# Side-chain swaps in an antibody against a Pseudonocardia SRPBCC family protein

Target, an SRPBCC family protein from Pseudonocardia: MRIEADETRSFAIPAERVWPLVSVVHGYLDCIPEVIAYETDSADLTAAFDARLKVGPVQWKVPGSAAVTPVVPGREVAVQLTAPKLVLGYEGALSLTDVGAGAVRVGYRGAITCEHAMIARLHFLLRQILVDHVDLVLDGIVGQAERSYQAERALLGRSGAPHRRS

Starting antibody Fv, each chain numbered sequentially: VH: EVQLVQSGAEVKKPGESLRISCKGSGYTFTDWYIEWVRQMPGKGLEWMGDIYPYDSETNYSPSFQGHVTISADKSISTAYLQWSSLKASDTAMYYCARISLKERGQIYYWGQGTLVTVSS VL: DIVMTQTPLSLPVTPGEPASISCKSSQSLWDDLMEEDALTWYLQKPGQSPQLLIYWASNRASGVPDRFSGSGSGTDFTLKISRVEAEDVGVYYCQNQYSIPFTFGQGTKLEIK

Modelled complex:
């Protein structure tokens, strides 16, 4: 069983302000509500995590691992998760495209594979988890960074500070 | 209440095409796999394959791959089992079924069955 | 594919006596997530759709009399009827629920002597 989601949005924030937030593994794990705990390596590129998958009165404890790999530094990152007890794999790809005027186009696509017979029958649930994750990465990481960046710019402009680019 | 209602019995000749149906009601049809099971006269049950109606993802048992087509029309909450050219060995009862989360995902809701008879 | 092998294929029984049906799988049905074996037992009465008796190898489905019990693990499973009644006549199937294709055993026809 394979489920895919793909979304692209533009944000009024420079790509270089987004990259540090989307090139670390903890950022993606924070965008999976089912993940209840994780521990990262010192470089924030790999993690072990615990998740809770709940369907009505039934819940499962699901250990897993995650990794991020900068494929093209500053522009492309690969995201990988595995949950062996679910026979589940995840492959994500995030891209940043500088579109000028301090703006960036961010694309994020993800794919879940799952060969656990009973969990695969919950296709609709896994699809909802994937769609929510993609939305949280764009809105929760990049969208929040955009709002903070715009607030910073408004404050600097109000104070009369020299116009700066960074 | 979940219900699966299948099309009526069919009498066909070898070489003819056929499509039988399974209409789901009482639930969100696109959220759940529809599974097909064959039972030849005097024989046991055989899992044929399934379909996820949302995107028509299908899985076939190797014994049935290339011999039947499983499809769905989500606009009318209906799954189909189809032959392009029937053989006498296709004579069987055909059930559709949907899994339930009750009893930790081990209970089926069964259709009533469709008897297909292929004779020359 | 997981091959499911039932024995016996025919089981004549006197009412009130016990019955036992064996089901063997070609590979383990143990589910690490559920910590149970993904095996179901069905009864198909004449002219009816199959009805669930046992799920996850040993759990009785709702409404199934307590004279039915399932046991076993890994590759070897057993369905027992402590005292056969006339209404128990039909064909019993085990099914692999571990991986697709979700194969069935050949069936065991239980009949009254």
């Amino acid at each position: 069983m394979r489920i895919e989601a793909d979304e692209t949005r533009s944000f009024a924030i420079p790509a270089e302000r987004v990259w540090p937030l989307v090139s670390v593994v903890h950022g993606y794990l924070d965008c999976i509500p089912e993940v209840i705990a994780y521990e990262t390596d010192s470089a924030d590129l790999t993690a072990a995590f615990d998740a809770r998958l709940k369907v009505g009165p039934v819940q499962w404890k699901v250990p897993g691992s995650a990794a991020v790999t900068p494929v093209v530094p500053g522009r492309e990152v690969a995201v990988q998760l595995t949950a062996p007890k679910l026979v589940l794999g995840y492959e994500g790809a995030l891209s940043l495209t500088d579109v000028g005027a301090g703006a960036v186009r961010v694309g994020y696509r993800g794919a879940i594979t799952c060969e656990h017979a009973m969990i695969a029958r919950l296709h609709f649930l896994l699809r909802q988890i994937l769609v929510d994750h993609v939305d949280l990465v764009l809105d929760g990481i990049v969208g929040q960074a955009e709002r903070s960046y715009q607030a910073e710019r408004a404050l600097l402009g109000r104070s009369g500070a020299p116009h700066r680019r960074s | 209440e979940v219900q699966l209602v299948q099309s009526g019995a069919e009498v066909k000749k070898p070489g003819e095409s056929l499509r039988i149906s399974c209409k789901g009601s009482g639930y969100t049809f696109t959220d759940w796999y529809i599974e097909w099971v064959r039972q030849m006269p005097g024989k046991g049950l055989e899992w044929m394959g399934d379909i996820y109606p949302y995107d028509s993802e299908t899985n076939y048992s190797p014994s049935f791959q290339g011999h039947v087509t499983i499809s769905a029309d989500k606009s009318i909450s209906t799954a189909y089992l189809q032959w392009s050219s029937l053989k006498a060995s296709d004579t069987a009862m055909y059930y559709c079924a949907r899994i339930s989360l009750k009893e930790r995902g081990q209970i089926y809701y069964w259709g009533q069955g469709t008897l297909v008879t292929v004779s020359s | 594919d997981i091959v499911m092998t039932q024995t016996p294929l025919s089981l004549p029984v006197t009412p009130g006596e016990p019955a036992s049906i064996s089901c063997k799988s070609s590979q383990s049905l143990w589910d690490d997530l559920m910590e149970e074996d993904a095996l179901t037992w069905y009864l198909q009465k004449p002219g009816q759709s199959p009805q669930l008796l046992i799920y996850w190898a040993s759990n009785r489905a709702s409404g199934v009399p307590d004279r039915f019990s399932g046991s076993g693990s890994g590759t070897d499973f057993t369905l027992k009827i402590s005292r056969v009644e006339a209404e128990d006549v039909g064909v019993y199937y085990c099914q692999n629920q571990y991986s697709i294709p979700f194969t069935f055993g050949q069936g065991t026809k239980l009949e009254i002597k």

All structures and outcomes here are computed predictions, so experiments might show different effects on binding.

## Heavy tyrosine 54 to phenylalanine, light methionine 34 to asparagine

Problem: How does a mutant with these CDR-H2 and CDR-L1 swaps compare with the starting design?

Solution: It scores above the start and becomes the parent sequence, the design that further swaps build on. Heavy Phe54 rests against target Arg127 as tyrosine does, so the hydroxyl seems dispensable. Light Asn34 trades methionine's nonpolar contacts with target Trp60 and Met118 for a hydrogen bond to Trp60. That bond may help, but the two swaps cannot be credited separately.

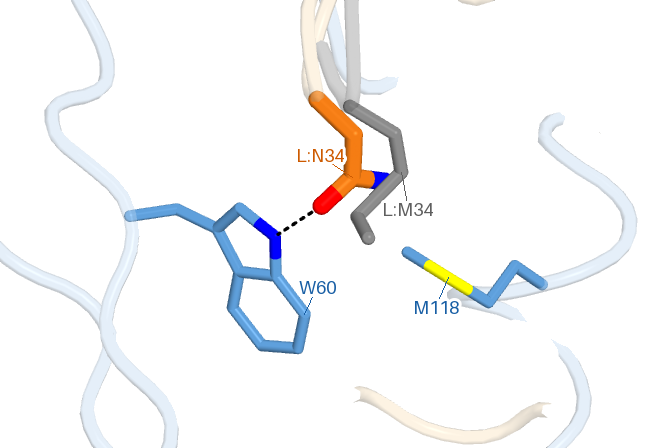
Light methionine 34 to asparagine beside target Trp60 and Met118, with the old side chain gray, the new one orange and target residues blue. Only one of the repeated predictions is pictured each time, with dashes for its possible hydrogen bonds; the text goes by what most predictions agree on, which may be fewer bonds.

## Heavy leucine 101 to methionine, light aspartate 31 to leucine

Problem: What follows from these swaps in CDR-H3 and CDR-L1?

Solution: The mutant scores far below the parent sequence, with no reliable placement on the target. In the parent, heavy Leu101 lies against target Val55 and Leu122, and light Asp31 hydrogen-bonds to target His116. Methionine stays hydrophobic, whereas leucine cannot supply that bond, making light position 31 the likelier culprit.

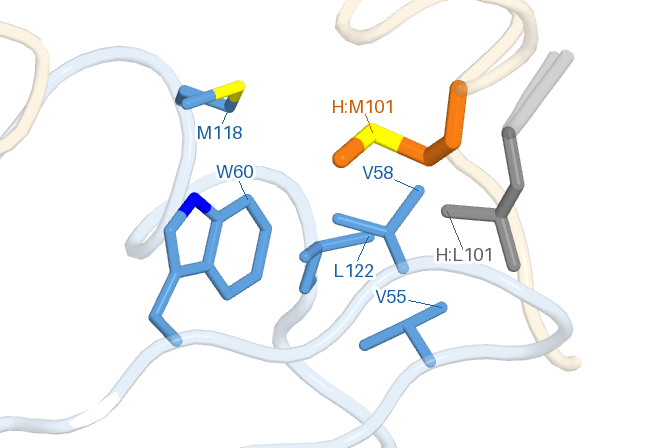
Heavy leucine 101 to methionine, with target Val55, Val58, Trp60, Met118 and Leu122.

## Heavy isoleucine 99 to glutamate, light serine 99 to tyrosine

Problem: How do these swaps in the two CDR3 loops fare?

Solution: Together they score far below the parent sequence, and the binding position becomes uncertain. Heavy Ile99 normally supports target Arg121, while light Ser99 only grazes target Ala117. Glutamate might seem a natural partner for arginine, but Arg121 already has a salt bridge with heavy Glu35. A second acid may be costly to bury, or the tyrosine may not fit.

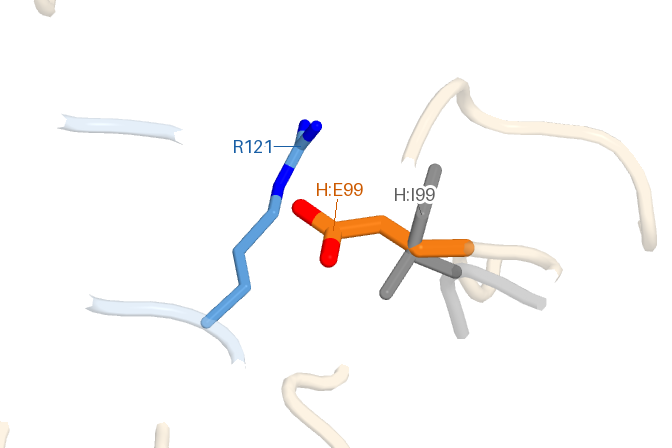
Heavy isoleucine 99 to glutamate near target Arg121, with the mutant laid onto the parent's pose.

## Heavy arginine 104 to proline, light leucine 33 to tryptophan

Problem: What happens when CDR-H3 and CDR-L1 take these ring-shaped residues?

Solution: The mutant scores far below the parent sequence and cannot be placed with confidence. In the parent, heavy Arg104 leans on target Val58, and light Leu33 nestles among target Trp60, Lys85, Leu86, His116 and Ile119. Proline could distort its loop, and tryptophan could overfill that pocket.

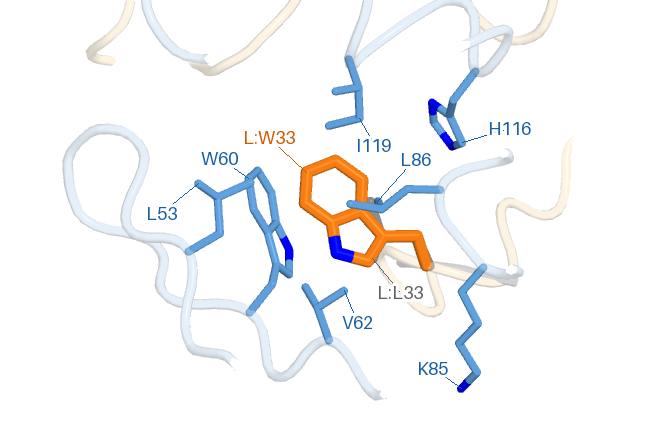
Light leucine 33 to tryptophan among target residues including Trp60, Lys85, Leu86, His116 and Ile119.

## Light asparagine 34 to tyrosine, light glutamine 97 to asparagine

Problem: Where do these CDR-L1 and CDR-L3 swaps leave the design?

Solution: They leave it scoring below the parent sequence. Light Tyr34 touches target Trp60 and His116 but loses asparagine's hydrogen bond to Trp60, although the light Leu33 backbone gains one. Light Asn97, shorter than glutamine, gives up the bond to target Arg121 and merely brushes Met118. Heavy Trp32 also loses touch with target Leu122. The new contacts apparently do not repay these losses.

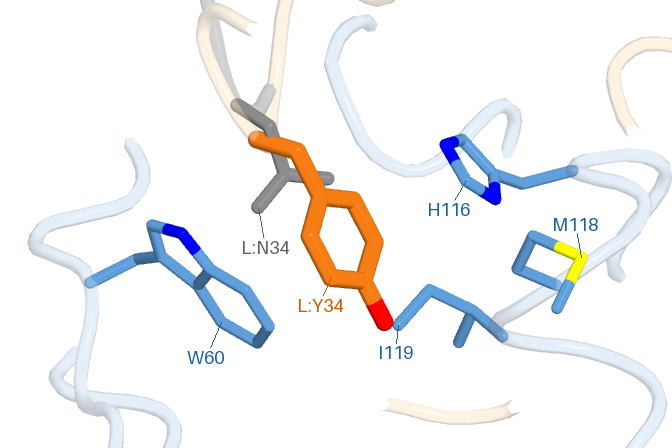
Light asparagine 34 to tyrosine, with target Trp60, His116, Met118 and Ile119.

## Heavy tyrosine 52 to asparagine

Problem: What does this single CDR-H2 swap do?

Solution: The mutant scores above the parent sequence and replaces it. Heavy Tyr52 lies against target His123 and hydrogen-bonds to Arg127 and the Phe124 backbone. Asparagine surrenders both bonds but keeps the His123 contact and adds a hydrogen bond to it. The backbones of heavy Thr30 and Asp31 now bond to His123 too, suggesting that the smaller side chain lets this helical histidine settle against CDR-H1.

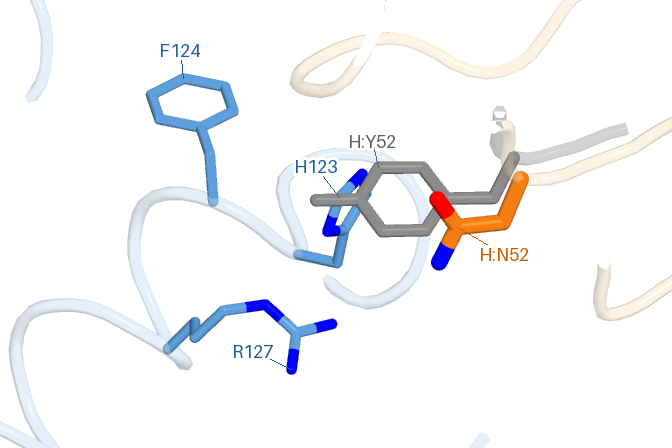
Heavy tyrosine 52 to asparagine, with target His123, Phe124 and Arg127.

## Heavy threonine 30 to tryptophan, heavy phenylalanine 54 to tyrosine

Problem: How does the design respond to these swaps in CDR-H1 and CDR-H2?

Solution: It scores about level with the parent sequence, which stays. Heavy position 30 bonds to target His123 through its backbone, which tryptophan also provides. Either ring at heavy position 54 meets target His123 and Arg127. The preserved contacts fit the unchanged outcome.

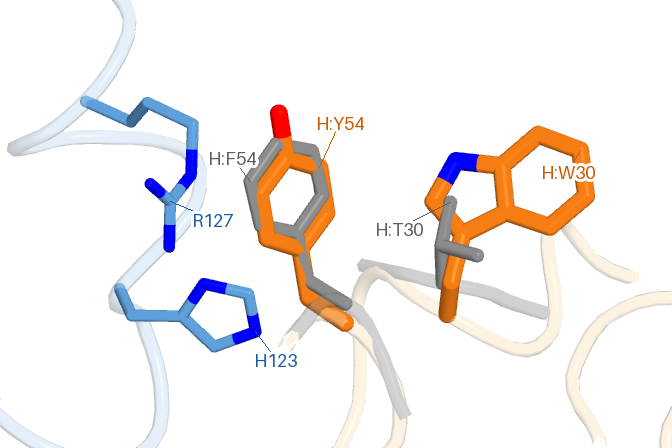
Heavy threonine 30 to tryptophan and phenylalanine 54 to tyrosine, with target His123 and Arg127.

## Light aspartate 32 to glutamate, light leucine 33 to phenylalanine

Problem: What comes of enlarging these CDR-L1 neighbors?

Solution: The mutant scores below the parent sequence. Either acid at light position 32 only skims target Lys85. Light Phe33 keeps leucine's partners and also reaches target Val62 and Met118, so lost contacts do not explain the drop. The ring may fit less comfortably, or the longer acid may disturb the loop.

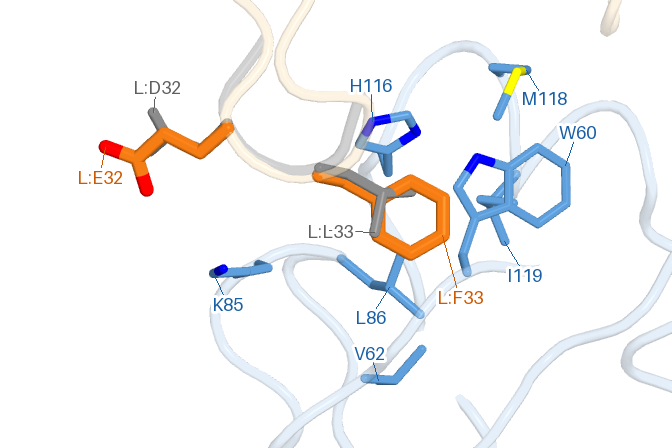
Light aspartate 32 to glutamate and leucine 33 to phenylalanine, with target residues including Trp60, Val62, Lys85 and Met118.

## Light phenylalanine 102 to tryptophan

Problem: How does a larger aromatic in CDR-L3 compare?

Solution: Tryptophan scores below the parent sequence's phenylalanine. Both rings sit against target Ala117 and Arg121, so the contacts leave the difference unexplained. Perhaps the bulkier indole crowds the space beside this helix.

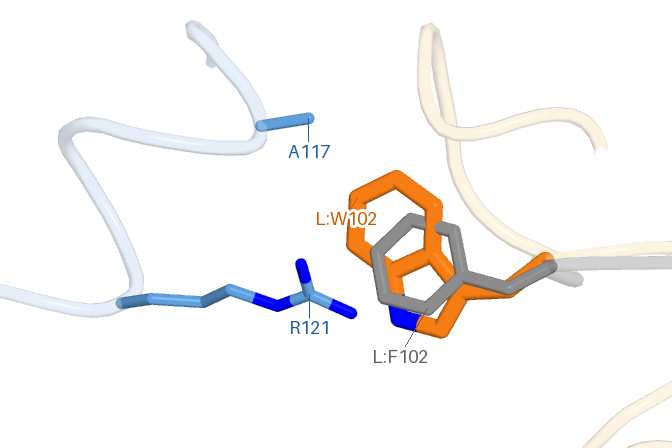
Light phenylalanine 102 to tryptophan beside target Ala117 and Arg121.

## Heavy glycine 105 to aspartate, light tyrosine 98 to phenylalanine

Problem: What is the effect of these CDR-H3 and CDR-L3 swaps?

Solution: The pair scores far below the parent sequence, and no dependable pose emerges. In the parent, heavy Gly105 has only glancing contact with target Met118, as does light Tyr98 with target Ala117. Aspartate may put charge beside the methionine or strain a turn that needs glycine, though the missing tyrosine hydroxyl could also matter.

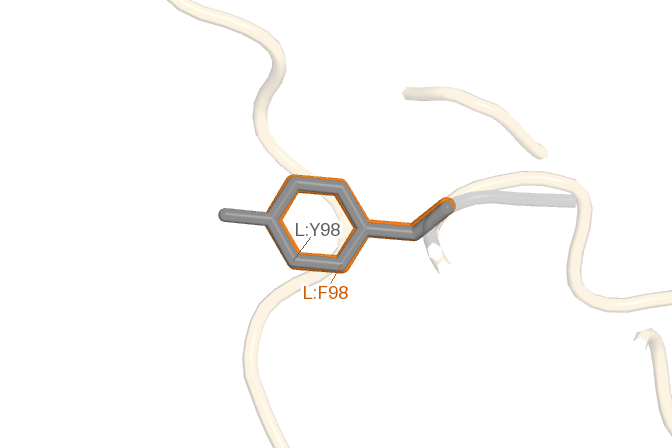
Light tyrosine 98 to phenylalanine, with no target residue close enough to be drawn.

## Heavy asparagine 52 to leucine, light aspartate 31 to leucine

Problem: How does a mutant with leucine in both CDR-H2 and CDR-L1 fare?

Solution: It scores far below the parent sequence, with its placement unresolved. Heavy Asn52 and light Asp31 hydrogen-bond to target His123 and His116, respectively. Leucine is similar in size but its side chain can make neither bond, so either loss could be responsible.

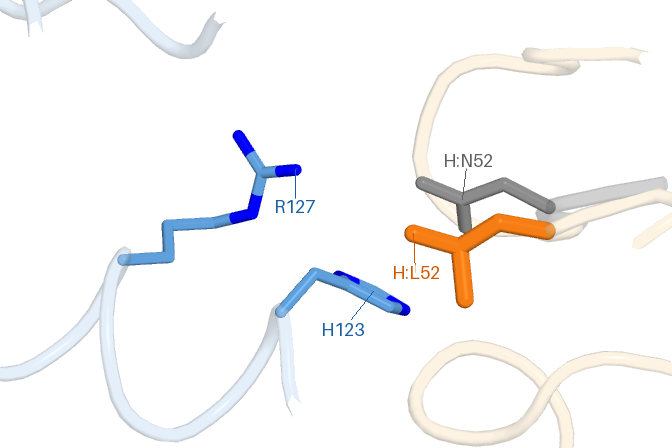
Heavy asparagine 52 to leucine near target His123 and Arg127, with the mutant laid onto the parent's pose.

## Light aspartate 31 to threonine

Problem: What happens with a hydroxyl-bearing residue at this CDR-L1 position?

Solution: This swap alone scores far below the parent sequence and yields no trustworthy pose. Light Asp31 touches and hydrogen-bonds to target His116, in a loop. Threonine is polar but lacks the carboxylate's charge and reach. A need for those features would also account for both mutants carrying leucine here.

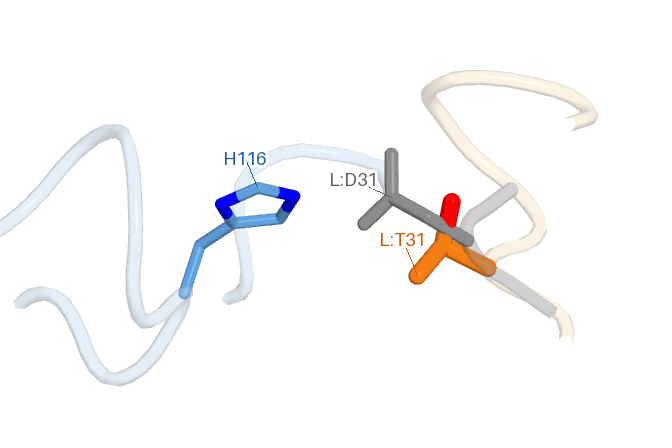
Light aspartate 31 to threonine near target His116, with the mutant laid onto the parent's pose.

## Heavy threonine 30 to tyrosine, light leucine 33 to tryptophan

Problem: How do these aromatics in the two CDR1 loops compare?

Solution: They score far below the parent sequence. Heavy Tyr30 loses the backbone bond to target His123 and scarcely meets it. Light Trp33 retains leucine's contacts and adds target Leu53 and Met118. Since heavy position 30 tolerates tryptophan in an earlier mutant, suspicion falls on light Trp33, whose bulk may shift the whole antibody.

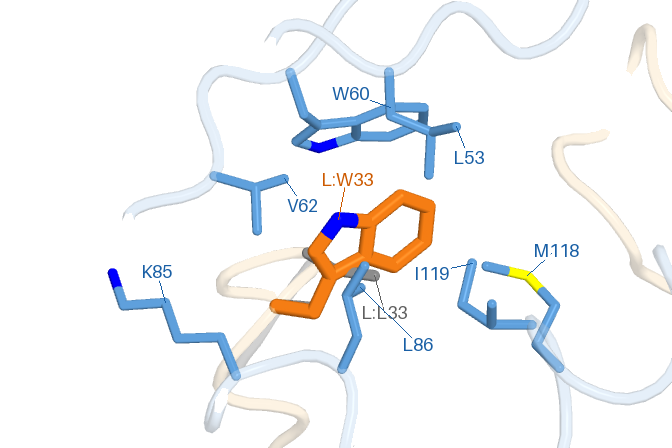
Light leucine 33 to tryptophan among target residues including Leu53, Trp60, Leu86, Met118 and Ile119.

## Light aspartate 32 to glutamate, light leucine 33 to isoleucine

Problem: What results from these conservative CDR-L1 swaps?

Solution: The mutant scores far below the parent sequence. Light Glu32, like aspartate, hardly reaches target Lys85. Light Ile33 keeps leucine's partners except target Ile119. The Phe33 mutant shares Glu32 and drops less, so isoleucine accounts for the extra decline, perhaps because branching near the backbone suits this pocket poorly.

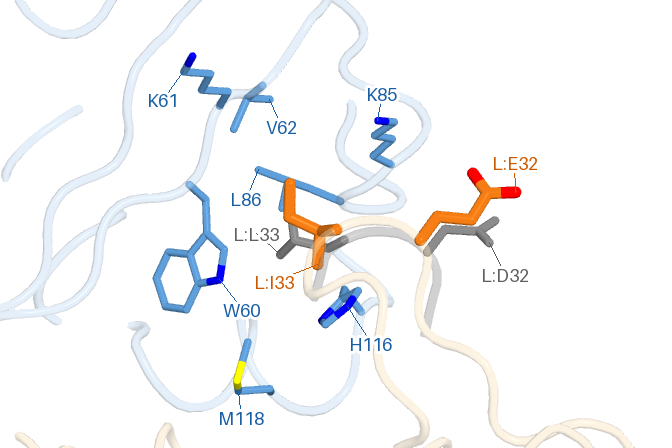
Light aspartate 32 to glutamate and leucine 33 to isoleucine, with target residues including Trp60, Lys85, Leu86 and His116.

## Heavy isoleucine 107 to leucine, light isoleucine 100 to arginine

Problem: What does replacing an isoleucine in each CDR3 loop do?

Solution: The mutant scores above the parent sequence and takes its place. Heavy Ile107 has no steady target contact, while leucine just reaches target Arg121. Light position 100 grazes Arg121 as either isoleucine or arginine. Such faint contacts do not explain the gain, and neither swap is tested alone.

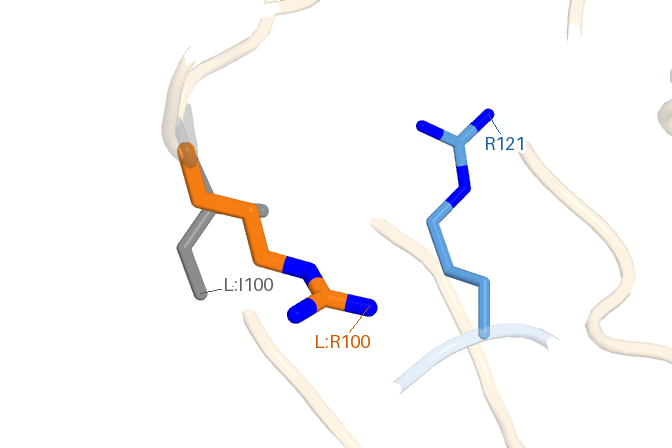
Light isoleucine 100 to arginine near target Arg121.

## The resulting design

The best design scores far above the start and has a confidently predicted interface. Its heavy chain carries tyrosine 52 to asparagine, tyrosine 54 to phenylalanine and isoleucine 107 to leucine. Its light chain carries methionine 34 to asparagine and isoleucine 100 to arginine.

Final sequence: VH: EVQLVQSGAEVKKPGESLRISCKGSGYTFTDWYIEWVRQMPGKGLEWMGDINPFDSETNYSPSFQGHVTISADKSISTAYLQWSSLKASDTAMYYCARISLKERGQLYYWGQGTLVTVSS VL: DIVMTQTPLSLPVTPGEPASISCKSSQSLWDDLNEEDALTWYLQKPGQSPQLLIYWASNRASGVPDRFSGSGSGTDFTLKISRVEAEDVGVYYCQNQYSRPFTFGQGTKLEIK

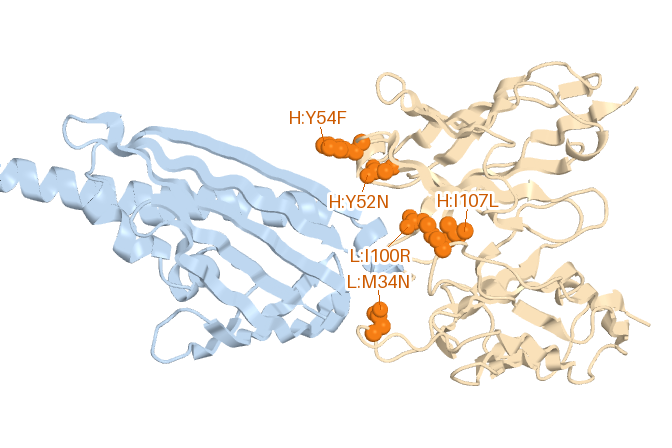
The final complex, with the target pale blue, the binder pale orange and side chains that differ from the start as orange spheres.

## What this target wants

The predictions favor precise polar partners along the target stretch from His116 to Arg127. Target His116 suits the carboxylate of light Asp31. Target His123 suits a small amide at heavy 52, backbone bonds from CDR-H1, and an aromatic ring at heavy 54. Target Arg121 takes a salt bridge from heavy Glu35 and a hydrogen bond from light Gln97, framed by heavy Tyr33, heavy Ile99 and light Phe102.

Nearby, the models favor light Leu33 in the pocket by target Trp60, Leu86 and Ile119, with light Asn34 bonding to Trp60. Heavy Leu101 and Trp32 cover target Val55, Leu122 and Phe124 between them, and light Trp56 meets target Met118.

The clearest swaps to avoid are threonine at light 31 and tryptophan at light 102. Paired swaps also caution against leucine at light 31, aromatics or isoleucine at light 33, and acids or proline at the CDR-H3 positions tried. Touching more of this target does not by itself improve predicted binding.